# Substitutions in a nanobody designed against ubiquitin carboxyl-terminal hydrolase 7

The starting design was a 123-residue nanobody that modelling could not place reliably on its target, a segment of the deubiquitinating enzyme ubiquitin carboxyl-terminal hydrolase 7. All structures and changes in binding were computed, not measured.

Target sequence: MTVPFFDCSDLFHRVDVTFCDKTIPTDAGFTIELSLKMNYDQMAHAVAQRLNTDPYLLQFFKTTNYRDGPGAALRCTYEGTLRELLVPVKARQPKKIYYQQVDFSSTV

Starting nanobody: QVQLVETGGGLVQAGGSLRLSCVASGGTSSIGIMGWFRQAPGKERDFVAGISIRYGTTYYQDSVKGRFTISRDNAKNTVYLQMNSLKPEDTAVYYCKALMRDLGPTPKPYDVWGRGTLVTVSS

Co-folded model of the target and the binder:
């Protein structure tokens, strides 16, 4: 058996992220395989495509380490990558990001 | 502070066309979505059309699909509403709205509204 040479960064760039609606208690959410190198716009587009909505109608929230719930709101001007956004989790726990949909058609 | 100014309203006969403009000024870099609402006398303000400034995605109320077109010119911070095949029931004050994001220390969305422009469609 020969072991091929890999660019190890390619092996660590893919991650499953579970997106949960902040407004739905105990939402199981949905999971998307994403690249850790994605910026905010790329992540927002992937989620918006899954939800059949516009990326700018989504507000994202970081996940707290201890409670596995929504943390601080993420600015849409966030300049980091998905890697820096995801907090370390214990083994066998999914990496989660919370979201909320903003309704432009509402007057309130 | 972002300010929105609508222009282009007026009187037009049924079947005619008008083009509304909404010019945004002030700290416009945080505008996410802009669009149009309308309010006929005695009615609530209703959604007409919207456009994502960054992504270009458009949204329309069903009653205006195929007749109205929303577009943007980001260099001019302007959003347009091309209204064709106008009907008397399109008569309303048309308001521009901007959904603002990422202002201040907390990234909480909020709305900014223009003063409105009157569109009257005569039969």
């Amino acid at each position: 058996m020969t072991v091929p040479f890999f660019d190890c960064s390619d092996l660590f760039h893919r991650v499953d992220v579970t997106f949960c609606d902040k407004t739905i208690p105990t939402d199981a959410g949905f999971t998307i395989e994403l690249s850790l190198k994605m910026n905010y716009d790329q992540m927002a587009h992937a989620v918006a495509q899954r939800l059949n909505t516009d990326p700018y109608l989504l507000q994202f929230f970081k996940t707290t380490n201890y409670r596995d719930g929504p943390g601080a709101a993420l600015r849409c001007t966030y300049e980091g990558t998905l890697r820096e956004l995801l907090v370390p989790v214990k083994a066998r726990q999914p990496k989660k990001i919370y979201y909320q949909q903003v309704d432009f058609s509402s007057t309130v | 502070q972002v300010q929105l100014v609508e222009t282009g309203g007026g009187l037009v006969q049924a079947g005619g066309s008008l083009r509304l403009s909404c010019v945004a000024s002030g700290g416009t870099s945080s505008i996410g979505i802009m669009g149009w609402f309308r309010q006929a006398p005695g009615k609530e303000r209703d959604f007409v059309a919207g456009i994502s400034i960054r992504y270009g995605t458009t949204y329309y109320q069903d009653s205006v699909k195929g007749r109205f077109t929303i577009s943007r010119d980001n260099a001019k911070n302007t959003v347009y509403l091309q209204m064709n095949s106008l009907k008397p029931e399109d008569t309303a004050v048309y308001y521009c709205k901007a959904l603002m994001r990422d202002l201040g220390p907390t990234p909480k969305p909020y709305d900014v509204w223009g003063r409105g422009t009157l569109v009257t469609v005569s039969s």

Numbering runs sequentially along each chain rather than by an antibody scheme, and residues belong to the nanobody unless marked as the target's. Each round was compared with the baseline, the best design up to that point.

## Round 1: K97V and R101L

The K97V/R101L mutant looked like a step backward in predicted binding. Both substitutions removed positive charge from CDR3, but neither design had a reliable pose to explain the difference.

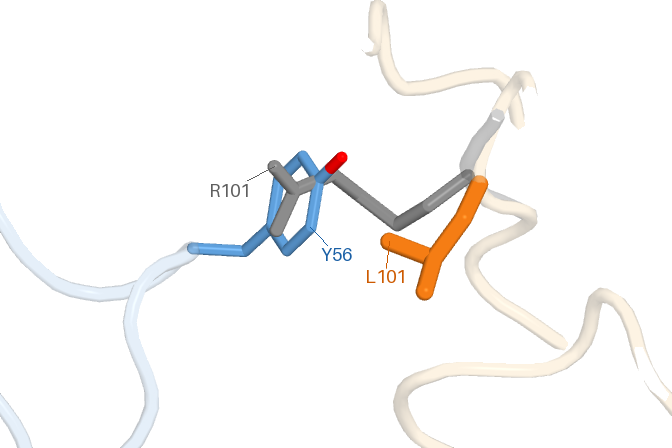
R101L near target Y56, with the old binder superposed on the new pose, the old side chain gray, the new one orange and target residues blue. These views use one predicted model apiece and draw its polar contacts as dashes; the discussion ignores those that don't recur across predictions.

## Round 2: G50R and K108E

The G50R/K108E variant showed better predicted binding and became the baseline. A defined pose emerged, with R50 in CDR2 lying against target L57 and F104, where glycine had no side chain to offer. E108 in CDR3 made no consistent contact.

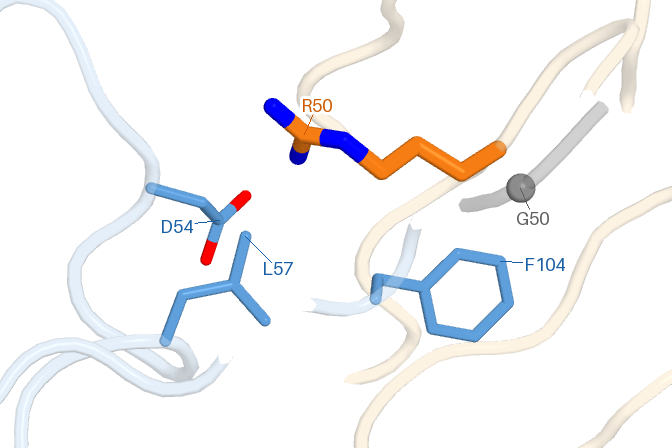
G50R with target D54, L57 and F104.

## Round 3: K97F and R101S

With K97F and R101S, predicted binding deteriorated sharply. K97 had rested against target F104 and hydrogen-bonded to the backbone of target F104 and S106, which a phenylalanine side chain cannot do. R101 had contacted target Y56. The variant had no dependable pose.

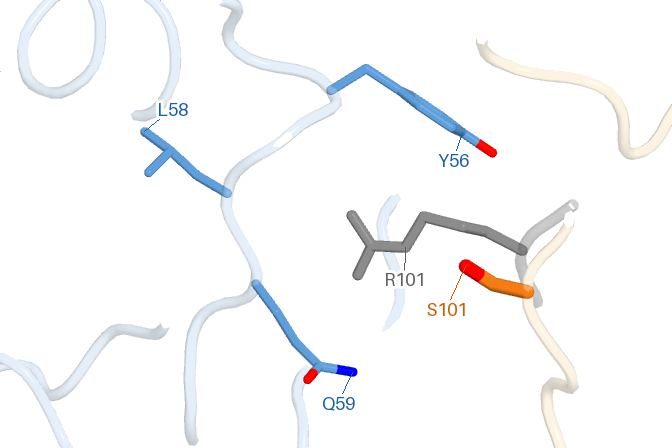
R101S superposed on the earlier design's pose, with target Y56, L58 and Q59.

## Round 4: S52Y and K97V

The S52Y/K97V mutant looked like a large step backward in the model. The pose again became uncertain. S52 in CDR2 had hydrogen-bonded to target D54, and tyrosine may have been too bulky there, although the simultaneous loss of K97 could also account for the result.

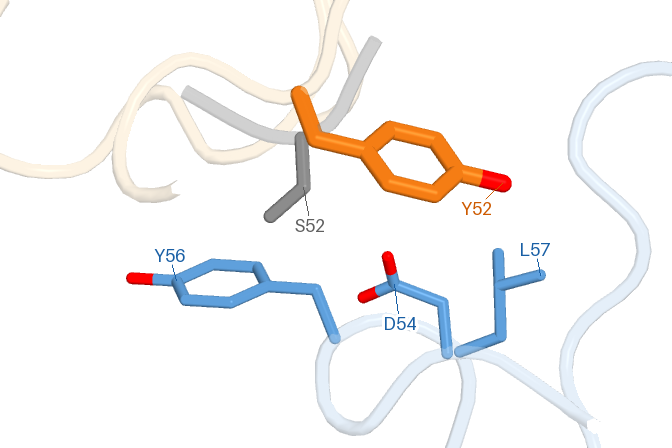
S52Y with target D54, Y56 and L57.

## Round 5: T57Y and D111N

The T57Y/D111N variant showed stronger predicted binding and was carried forward. In CDR2, T57 had hydrogen-bonded to target D54, whereas the longer Y57 bonded to target H45 and lay against it and target P55. Y55 also gained contact with target D41. Position 111 in CDR3 only grazed target V108 in both designs, suggesting, without proving, that the tyrosine mattered more.

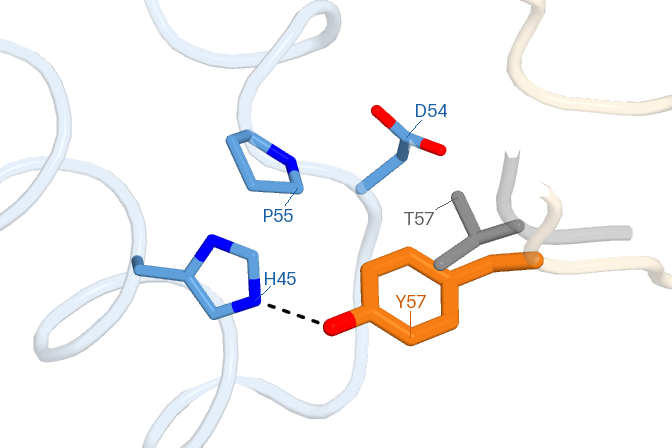
T57Y with target H45, D54 and P55.

## Round 6: R50G

On reverting R50 to glycine, predicted binding deteriorated. Contact with target L57 disappeared and that with target F104 became marginal, despite a new hydrogen bond from Y59 to target D54. This single substitution isolated a contribution from arginine, probably through coverage of that hydrophobic surface.

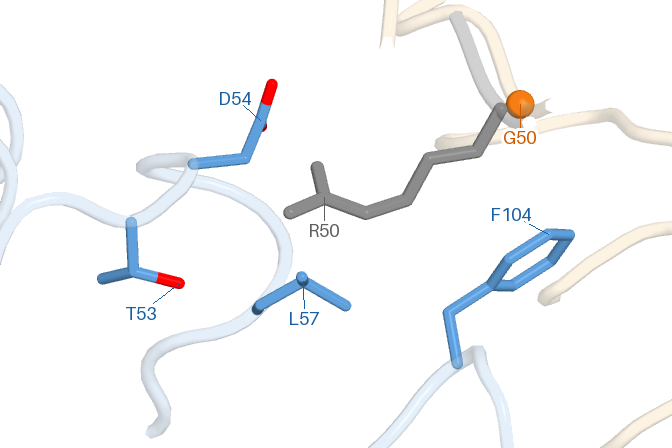
R50G with target T53, D54, L57 and F104.

## Round 7: R54G and Y57T

The R54G/Y57T mutant looked like a setback for predicted binding. Glycine in CDR2 gave up a salt bridge to target D41 and most contact with target Y56. T57 bonded to target D54 in place of target H45, and Y55 lost its hold on target D41. Either substitution could have been responsible.

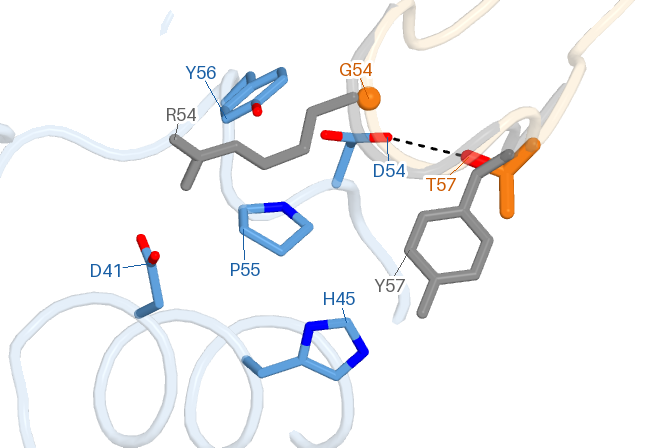
R54G and Y57T with target D41, H45, D54, P55 and Y56.

## Round 8: S52N

The S52N variant showed far better predicted binding and became the baseline. Asparagine kept the hydrogen bond to target D54 and added close contact with target D54 and Y56, suggesting that it filled space serine had left open. R101 exchanged a bond to the target L58 backbone for one to target Y56.

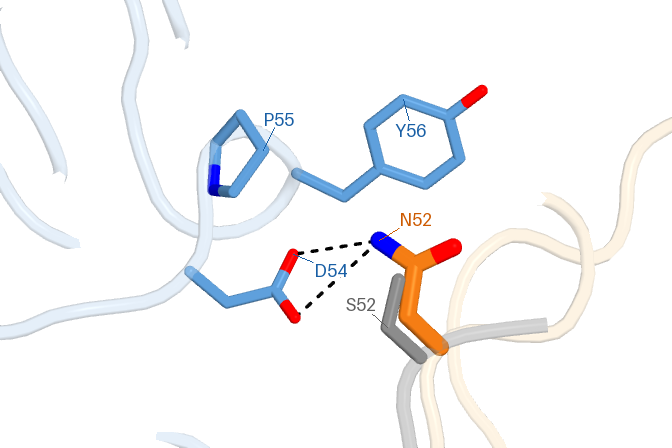
S52N with target D54, P55 and Y56.

## Round 9: I33V and R50G

For I33V with R50G, predicted binding fell steeply. I33 in CDR1 had touched target D54, Y56, L57 and F104, and the shorter valine no longer reached the aspartate. Glycine removed R50's packing and the salt bridge it now made with target D54. N52, R54 and Y55 all lost contact with target Y56.

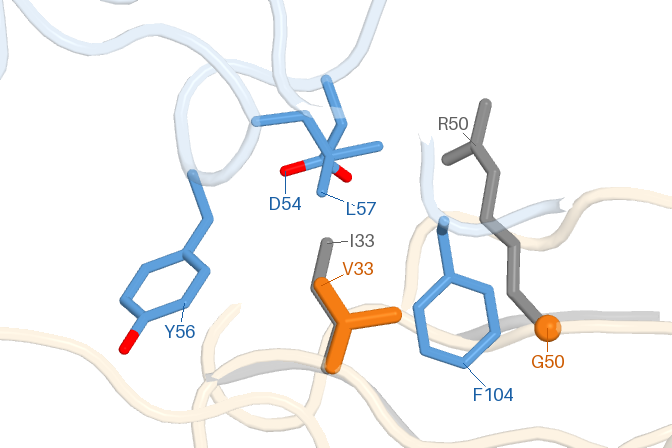
I33V and R50G with target D54, Y56, L57 and F104.

## Round 10: Y57N and R101L

The Y57N/R101L mutant looked weaker in the prediction. N57 only brushed target D54, giving up the tyrosine's contacts with target H45 and P55. L101 stayed against target Y56 but lost the hydrogen bond to it and the contact with target C76.

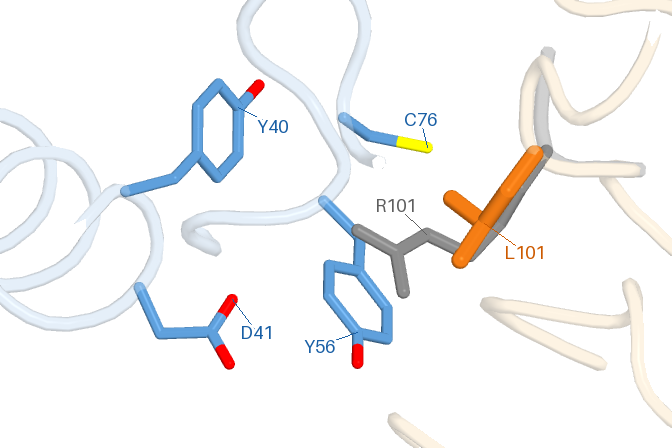
R101L with target Y40, D41, Y56 and C76.

## Round 11: R101P and G104P

The R101P/G104P variant showed essentially unchanged predicted binding, so the baseline stayed. P101 retained only packing against target Y56, and P104 in CDR3 lost glycine's backbone hydrogen bond to target R75. New contacts, D102 with target R75 and P109 with target V102, may have compensated. This tolerance hinted that Y57N had been the costlier substitution in round 10.

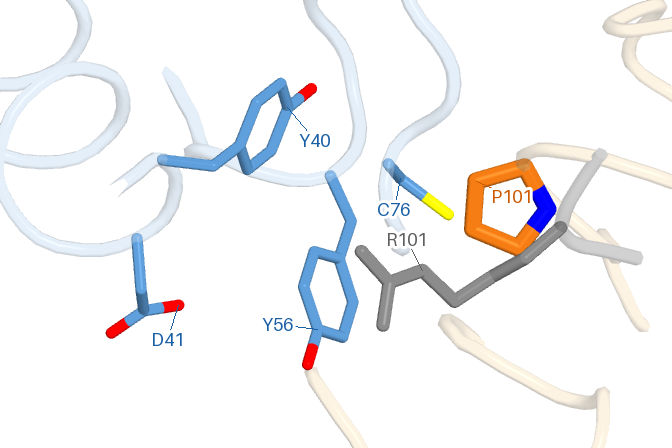
R101P with target Y40, D41, Y56 and C76.

## Round 12: M34F and Y55A

With M34F and Y55A, predicted binding deteriorated. Alanine in CDR2 could not replace Y55's hydrogen bond to target D41 or its ring contacts with target H45 and Y56. The R50 salt bridge also disappeared. Position 34 in CDR1 scarcely reached target F104 with either residue.

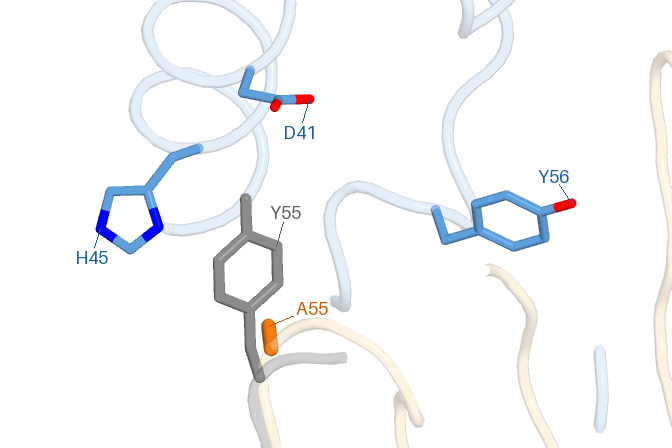
Y55A with target D41, H45 and Y56.

## Round 13: N52S and D102S

The N52S/D102S mutant looked like a major step backward in modelled binding. S52 kept the bond to target D54 but lost asparagine's packing, reversing round 8. S102 in CDR3 gave up a hydrogen bond to the target C76 backbone, at a cost that could not be separated.

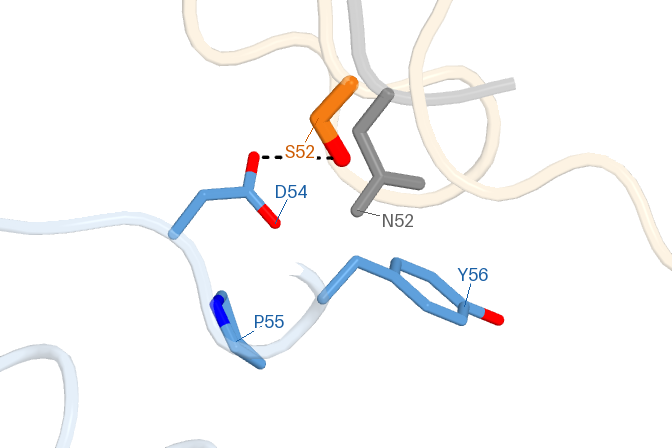
N52S with target D54, P55 and Y56.

## Round 14: I33P and G104V

The I33P/G104V variant showed much poorer predicted binding. P33 lost contact with target D54, V104 lost the backbone bond to target R75, and R50 no longer rested against target L57. That backbone bond had seemed dispensable in round 11, which pointed tentatively to position 33.

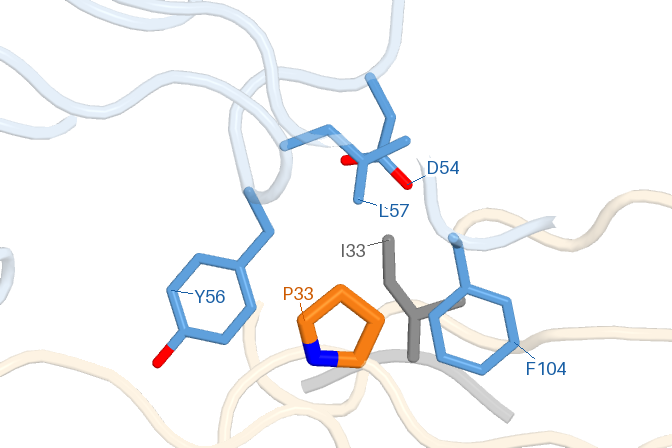
I33P with target D54, Y56, L57 and F104.

## Round 15: R54M

With R54M, predicted binding held steady, and arginine was retained. In this baseline R54 lay against target Y56 without its earlier salt bridge, and methionine made the same contact. A long side chain apparently sufficed without the charge.

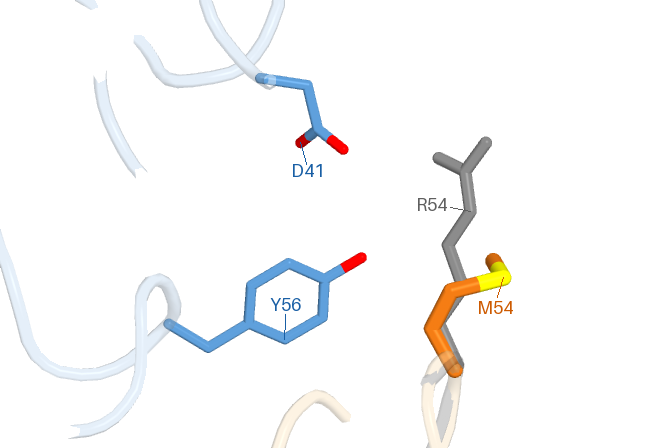
R54M with target D41 and Y56.

## Round 16: Y55I

The Y55I mutant looked like a step backward for predicted binding. Isoleucine met target P55 instead of target D41, H45 and Y56, and Y57 lost its bond to target H45. Hydrophobic bulk evidently could not replace a ring bearing a hydroxyl.

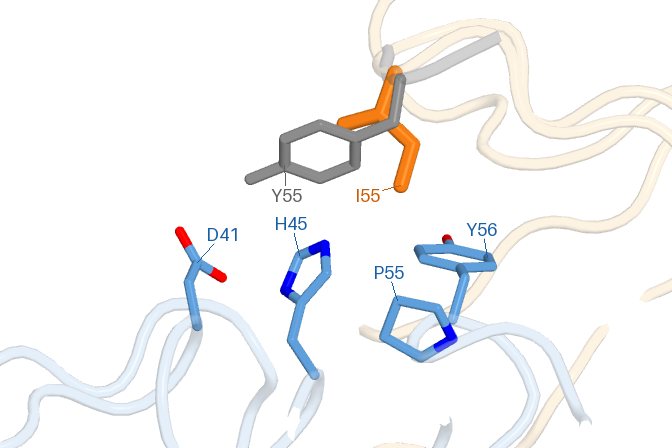
Y55I with target D41, H45, P55 and Y56.

## Round 17: Y55Q and P109K

The Y55Q/P109K variant showed far weaker predicted binding. Although polar, Q55 did not reproduce the bond to target D41 and only skimmed target P55 and Y56. In CDR3, K109 lost proline's contact with target Q59, and several other contacts along that loop shifted.

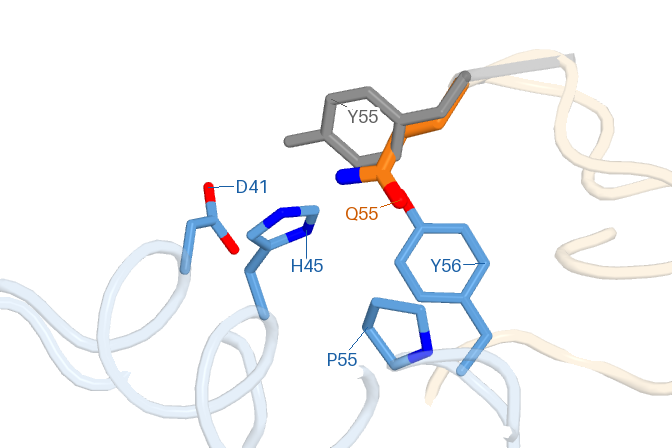
Y55Q with target D41, H45, P55 and Y56.

## Round 18: I33G and T106V

For I33G with T106V, predicted binding dropped sharply. Glycine removed nearly all of isoleucine's contacts, and N52, R54 and Y55 parted from target Y56. Position 106 in CDR3 remained at the fringe of target R75, making the vacancy at 33 the likelier cause.

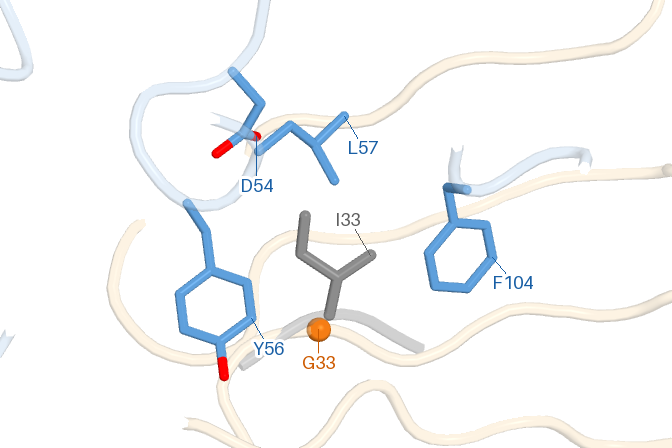
I33G with target D54, Y56, L57 and F104.

## Round 19: I33F and T106R

The I33F/T106R mutant looked like a large setback in the model. F33 touched the same target residues as isoleucine and R106 hardly met target R75, so direct contacts explained little. R50 lost its salt bridge and its contact with target L57, and N52 left target Y56, possibly because the ring crowded them.

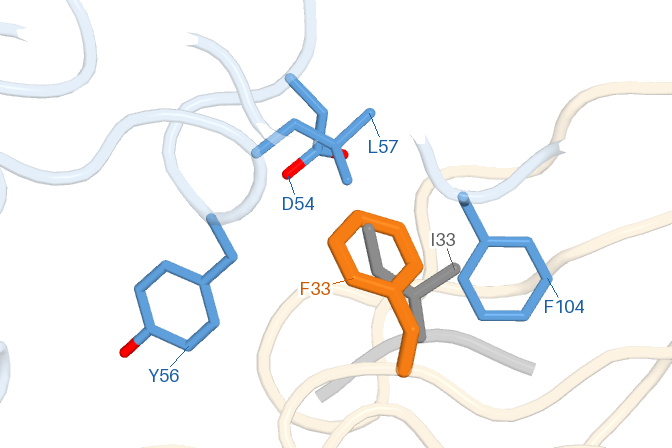
I33F with target D54, Y56, L57 and F104.

## The final design

The best design was the round 8 baseline, carrying G50R, S52N, T57Y, K108E and D111N. It had a confidently modelled interface and far better predicted binding than the start.

Final nanobody: QVQLVETGGGLVQAGGSLRLSCVASGGTSSIGIMGWFRQAPGKERDFVARINIRYGYTYYQDSVKGRFTISRDNAKNTVYLQMNSLKPEDTAVYYCKALMRDLGPTPEPYNVWGRGTLVTVSS

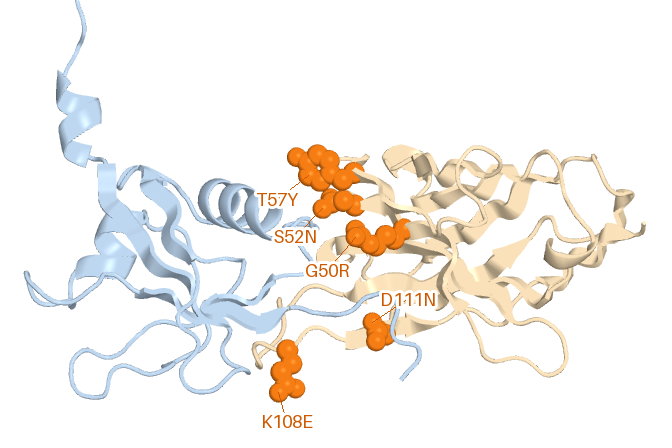
The final complex, with the target pale blue, the binder pale orange and side chains that differ from the start as orange spheres.

## What the target favored

The predictions favored a close fit around target D54, Y56, L57 and F104. This came from isoleucine at 33, a long, positive arginine at 50, and asparagine at 52, which combined hydrogen bonding with packing. Tyrosines at 55 and 57 supplied rings and hydrogen bonds for target D41 and H45 in the adjacent helix. Single substitutions supported R50, N52 and Y55, while the evidence for I33 and Y57 came from pairs.

At the target's C-terminal loop, the models favored keeping K97 as a donor to the backbone. L99 and framework residues F37, R45, F47 and W113 also covered that loop but were never varied. Position 54 accepted methionine, and 101 and 104 accepted prolines together. The value of E108 and N111 was not established.

The predictions argued against shrinking 50 or 52, replacing either tyrosine with a non-aromatic residue, or putting a hydrophobic residue at 97. Every variant that altered I33, whether to a smaller or a larger residue, was predicted to bind far worse, though each also carried a second substitution.